# Side-chain changes in a minibinder against MarR

A lone aspartate stands among the lysines, glutamines and nonpolar side chains of this site on the regulatory protein MarR from Sphingobacteriaceae. A helical, 75-residue minibinder lies across the site. All structures and outcomes here are computed, so every effect on binding is a prediction.

Target: MDFYRPPGYLIFGSRLRRLSEYYISELNSVYQQLGIPFDTSWFSFFYILSKTEDISLVDLSNRLQISHSSVSQMIHNLRRKKLVKSVRDKQDGRKQVVTLTKLGRKMLDDIKPVWKSIESVMSAFEAEEESLTGFLERLSKLENALKAKPLGECILADMQLAH

Starting binder: MSPLEREYKQLARIYEYLEFLLDDIIDDLNKILASGGDDGDDRDKIAQLEAEIAETRQQLPETASAMAAVYALMQ

Co-folded model of the target and the binder:
Amino acid sequence: MDFYRPPGYLIFGSRLRRLSEYYISELNSVYQQLGIPFDTSWFSFFYILSKTEDISLVDLSNRLQISHSSVSQMIHNLRRKKLVKSVRDKQDGRKQVVTLTKLGRKMLDDIKPVWKSIESVMSAFEAEEESLTGFLERLSKLENALKAKPLGECILADMQLAH
Amino acid sequence: MSPLEREYKQLARIYEYLEFLLDDIIDDLNKILASGGDDGDDRDKIAQLEAEIAETRQQLPETASAMAAVYALMQ
């Protein structure tokens, strides 16, 4: 019997983590086979820079909803890899923003076809399996429910009603 | 796609990345030199960038030789 099946919600977090790890591992394998030294953990940054020329660290932190220290560490790593650089903001010369280097831009151009293929393949999986129809919508409904009724608070309240 | 074709394309992409990397490092060096390059931190940074340029310049013909070898096997 597979541990991640069929138990109910007690292992739900572990199931989500294992599925996410598999998905990320498969994507990183695709990049490796194409000779693209891209790490899927950089996706959010490259996606944002595909839509804008530059961004401040504060704006990046706000968009990704992660701490300033996490953003600084990610940018430091990408700068060390020569994928990003700091520049002065065109609108306010006193402000520092980050942008892709020529190498970083080349890498972005190379990964965009992979991004398109990810969407196509995942959409095909959903279309081929009737029970998967509307999966992303149902996932959004779960996320919204947990935000509206914070899970930890609900659990603690339920425990107080038990004897 | 054959294994040889995949290897050739991987090497060609590596070569392209090395070209872009080299261009970026040279730009960084030129910026320091244009600003004067007159303190100890600048001298250390210049030496580091010059070493990175030399390493990258060495990798380019090595990659091209690997590509030529794979191409010959595809014939």

Each variant is built on and compared with the baseline, the best design so far.

## Tyr17Gln + Asp24Ser

On the binder's first helix, Tyr17 rests against target Pro37, Leu103, Lys106 and Asp110, hydrogen-bonding to the aspartate. Binder Asp24 hydrogen-bonds to the target backbone at Lys102 and Leu103. With both replaced, predicted binding is weaker, and the baseline stays. No reliable pose emerges, and neither mutation can be blamed alone.

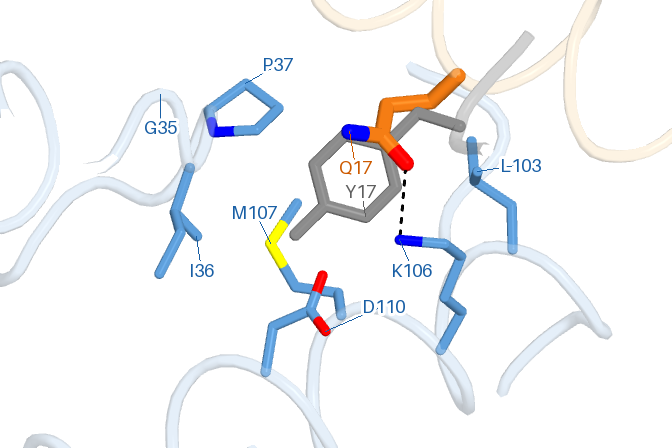
Tyr17Gln, with the old side chain gray, the new one orange, and target residues including Pro37, Leu103 and Asp110 blue. Dashes in these pictures mark polar contacts in a single prediction; the text follows the consensus of the predictions, so the two can differ.

## Glu52Leu

Glu52, on the binder's second helix, forms a salt bridge with target Lys82. The leucine variant is a weaker predicted hit and is dropped. Its placement is uncertain, but leaving Lys82 without an acidic partner is a plausible cost.

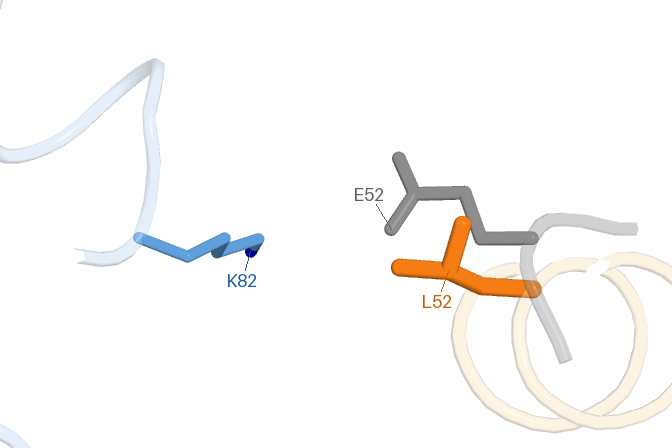
Glu52Leu beside target Lys82.

## Phe20Ile

Binder Phe20 lies against target Lys102, Leu103 and Lys106. According to the model, Phe20Ile increases binding, and it enters the baseline. Isoleucine keeps the same partners, although binder Asp24 loses its hydrogen bond to Lys102. A smaller aliphatic group may fit better between the leucine and the lysine stems.

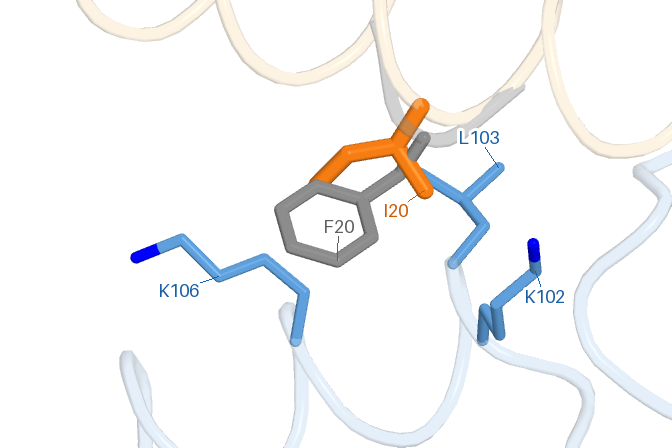
Phe20Ile with target Lys102, Leu103 and Lys106.

## Asp23Glu

Binder Asp23 only grazes target Lys102. Against the baseline, Asp23Glu likely ties on predicted binding and is not kept. The longer side chain makes a salt bridge with Lys102, perhaps worth little where water competes for both charges.

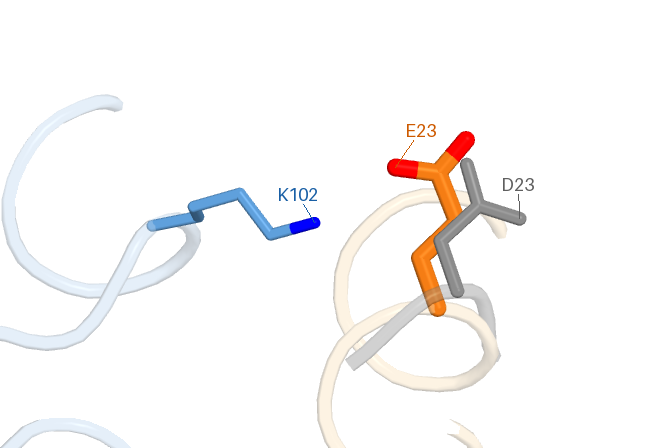
Asp23Glu beside target Lys102.

## Gln10Thr + Ile20Trp

Binder Gln10 hydrogen-bonds to the backbone of target Gln32 and Gln33, while binder Ile20 contacts target Lys102, Leu103 and Lys106. The double mutant is predicted to bind more weakly and is set aside. It adopts a different pose, with Thr10 on target Lys81 and Trp20 on Lys106 alone. Tryptophan's bulk, threonine's short reach or both could be responsible.

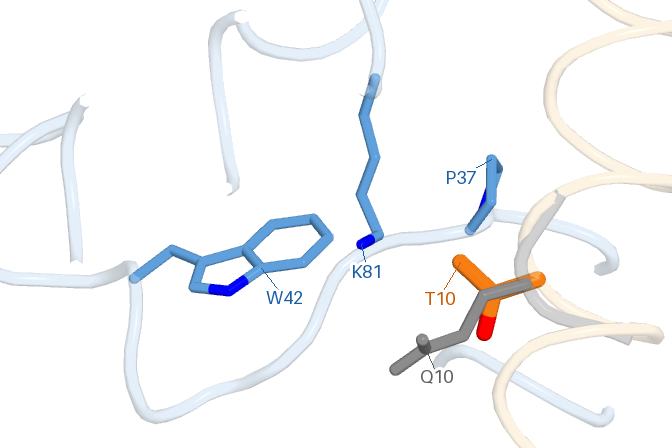
Gln10Thr with target Pro37, Trp42 and Lys81, the old binder overlaid on the new pose.

## Glu16Trp

Binder Glu16 lies along target Lys106 and pairs with its charge. The tryptophan variant is a weaker hit in the model, so glutamate stays. Trp16 still touches the lysine but cannot form the salt bridge, which suggests that charge matters more than bulk here.

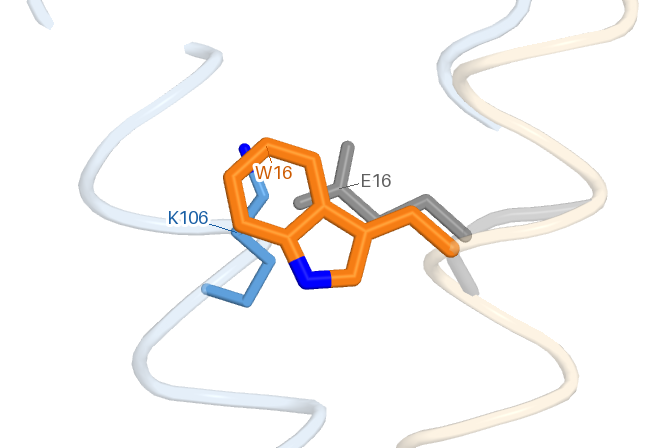
Glu16Trp beside target Lys106.

## Asp23Glu + Ile26Lys

Binder Asp23 skims target Lys102, and binder Ile26 has no persistent target partner. The model leaves binding about unchanged by the pair, and neither is retained. Neither new side chain holds a steady contact, so the Glu23 salt bridge seen earlier appears easy to lose.

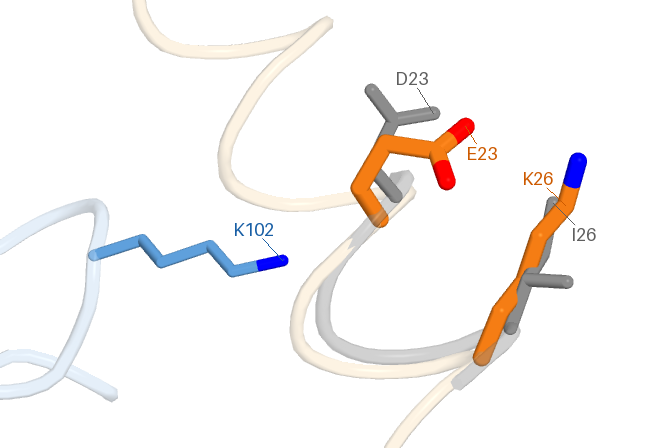
Asp23Glu + Ile26Lys with target Lys102.

## Tyr17Met

Binder Tyr17 spans target Pro37, in a loop, and the helix bearing Leu103, Lys106 and Asp110. Against the baseline, Tyr17Met is predicted to lose heavily on binding and is rejected. The model finds no dependable pose. Methionine is hydrophobic but lacks both the flat ring and the hydroxyl that bonds to Asp110, and either loss may matter.

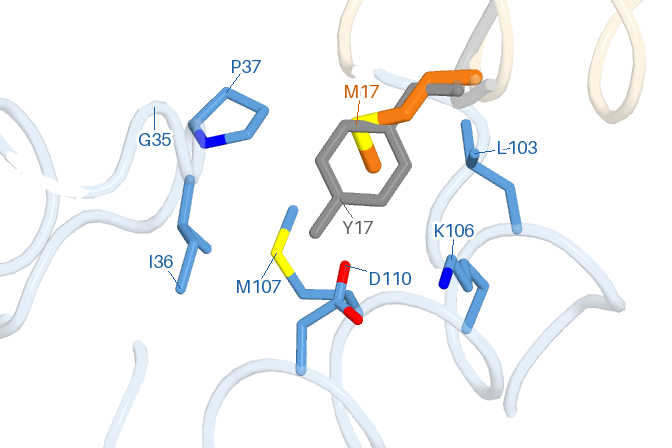
Tyr17Met among target Pro37, Leu103, Lys106 and Asp110.

## Tyr17Met + Asp24Gln

The same tyrosine mutation now accompanies a change at binder Asp24, which touches target Lys102 and hydrogen-bonds to the Leu103 backbone. Computed binding is weaker than for the baseline, which stands. The pose is again unresolved, and glutamine apparently cannot make up for the missing tyrosine.

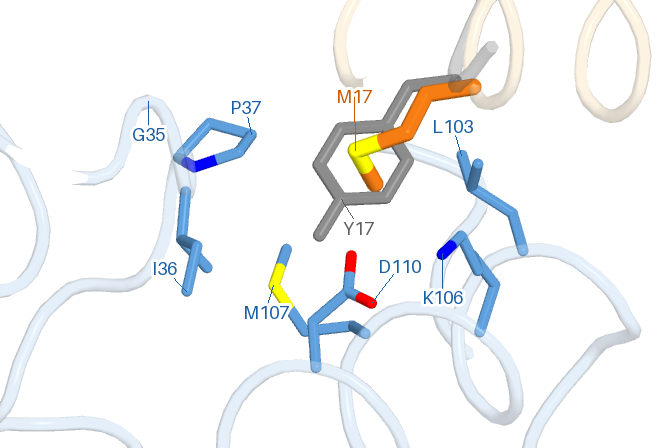
Tyr17Met with target Ile36, Pro37, Met107 and Asp110.

## Gln10Arg

Binder Gln10 touches target Gln33 and Gly35 and bonds to the backbone of Gln32 and Gln33. The arginine variant is a stronger predicted hit and becomes the baseline. Arg10 gives up those hydrogen bonds and lies across target Gln33, Leu34 and Gly35. Its long side chain may cover this helix end better.

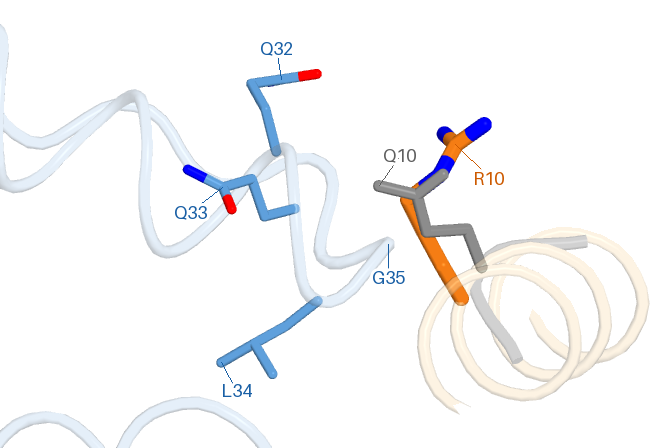
Gln10Arg with target Gln32, Gln33, Leu34 and Gly35.

## Asp23Glu on the Arg10 baseline

Binder Asp23 now has no stable target contact. According to the model, Asp23Glu leaves binding essentially unaffected, so aspartate remains. Glu23 reaches target Lys102 again, and the tie suggests that this salt bridge adds little.

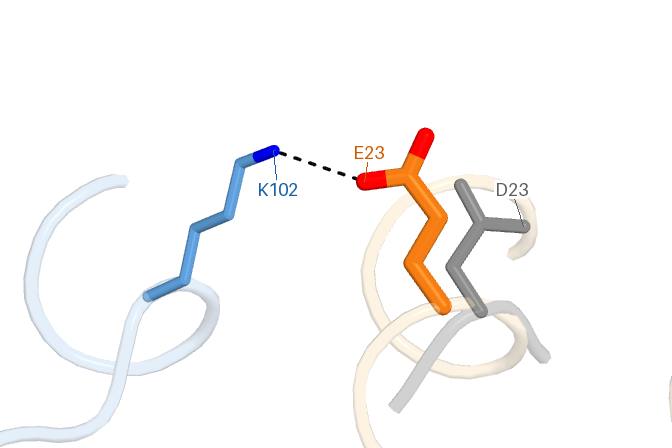
Asp23Glu with target Lys102.

## Ser2Thr + Asp24Ala

Binder Ser2 sits in a loop with no lasting target contact, and binder Asp24 now only brushes target Lys102 and Leu103. The pair likely wins on modeled binding, and both mutations carry forward.

Thr2 remains unengaged, while Ala24 settles against target Lys82. That lysine's salt bridge passes from binder Glu52 to binder Asp28, and binder Tyr17 gains packing against target Asp110. Removing a poorly paired carboxylate may allow a closer fit, though alanine's effect is not isolated.

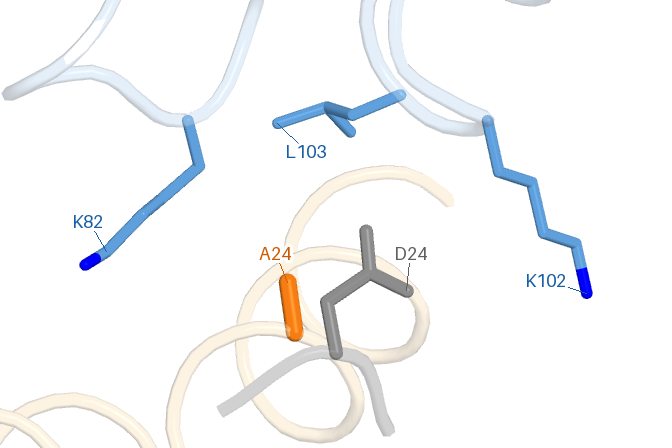
Asp24Ala with target Lys82, Lys102 and Leu103.

## Leu21Arg

Binder Leu21 nestles against target Lys82 and Leu103. With arginine there, the binder is expected to bind more weakly, so leucine stays. Arg21 makes only glancing contact with target Arg80, Lys81, Lys82 and Leu103, and binder Tyr17 loses packing against target Ile36 and Asp110. A positive charge probably sits poorly in this basic patch.

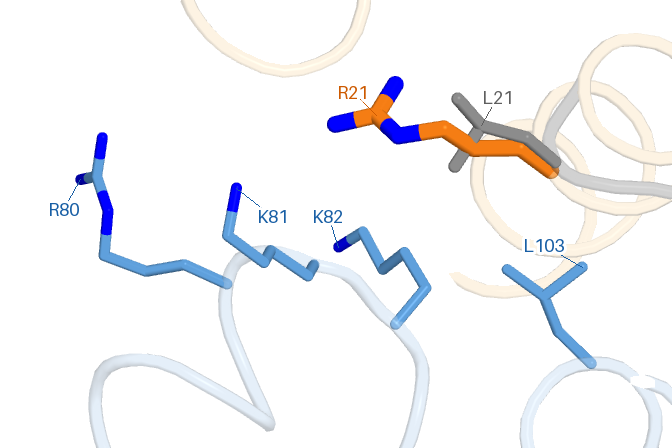
Leu21Arg with target Arg80, Lys81, Lys82 and Leu103.

## Arg13Tyr + Tyr17Gly

Binder Arg13 bonds to the backbone of target Leu34, covers Gly35 and Ile36, and forms a salt bridge with Asp110. Binder Tyr17 contacts target Ile36, Pro37, Leu103, Lys106, Met107 and Asp110. The variant is a far weaker predicted hit and is discarded.

In a shifted pose, Tyr13 meets target Ile36, Pro37 and Met107 and hydrogen-bonds to Asp110, while Gly17 scarcely reaches Leu103. Binder Arg10 leaves target Gln33 and Leu34. The relocated tyrosine seems unable to replace both original side chains, and glycine may also loosen the helix.

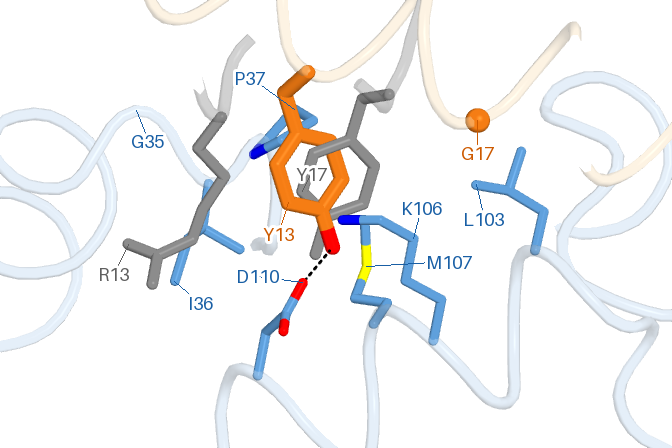
Arg13Tyr + Tyr17Gly with target Ile36, Pro37, Leu103, Met107 and Asp110.

## Ile20Leu + Asp39Gly

Binder Ile20 sits on target Lys102, Leu103 and Lys106, while binder loop residue Asp39 has no steady target partner. In the model, binding is about the same, and the baseline holds. Leu20 keeps those neighbors and Gly39 gains none, though binder Tyr17 loses packing against target Asp110. Either aliphatic isomer seems to suit position 20.

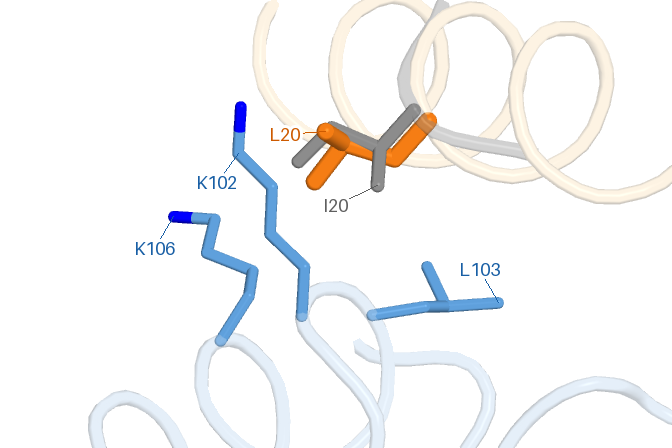
Ile20Leu with target Lys102, Leu103 and Lys106.

## Arg10Gln

Binder Arg10 rests on target Gln33 and Leu34. Against the baseline, Arg10Gln likely loses on predicted binding, so arginine is retained. Gln10 touches the same residues and adds a hydrogen bond to the backbone of target Gln32, so the contacts do not explain the loss. Arginine's charge might suit the exposed carbonyls at the end of this target helix.

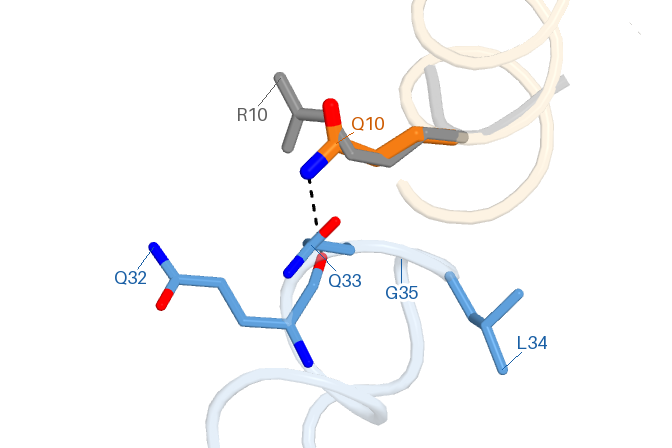
Arg10Gln with target Gln32, Gln33, Leu34 and Gly35.

## The resulting design

The best design carries Ser2Thr + Gln10Arg + Phe20Ile + Asp24Ala. It is predicted to bind far better than the start, with a confidently modeled interface.

Sequence: MTPLEREYKRLARIYEYLEILLDAIIDDLNKILASGGDDGDDRDKIAQLEAEIAETRQQLPETASAMAAVYALMQ

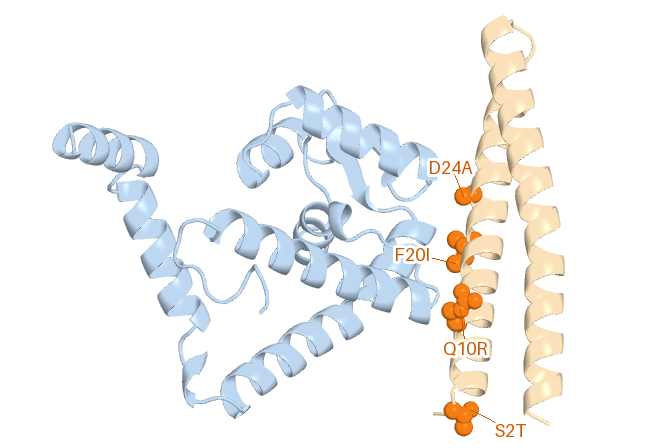
The whole complex, with the target pale blue, the binder pale orange and the side chains that differ from the start as orange spheres.

## What the predictions favor

The predictions favor an interface carried by the binder's first helix and centered on Tyr17, whose ring spans the target's loop and helix while its hydroxyl meets Asp110. Binder Arg13 shares that aspartate, though it is never changed alone. Arginine is preferred to glutamine at binder position 10, and glutamate at 16 complements target Lys106.

Farther along the binder, the models favor isoleucine or leucine at 20 and leucine at 21, around target Leu103. Alanine probably suits 24, with a nearby acidic residue pairing with target Lys82. They disfavor replacing Tyr17, trading the charge at 16 for bulk, putting arginine at 21 and, less certainly, tryptophan at 20. An extra salt bridge from position 23 brings no predicted gain.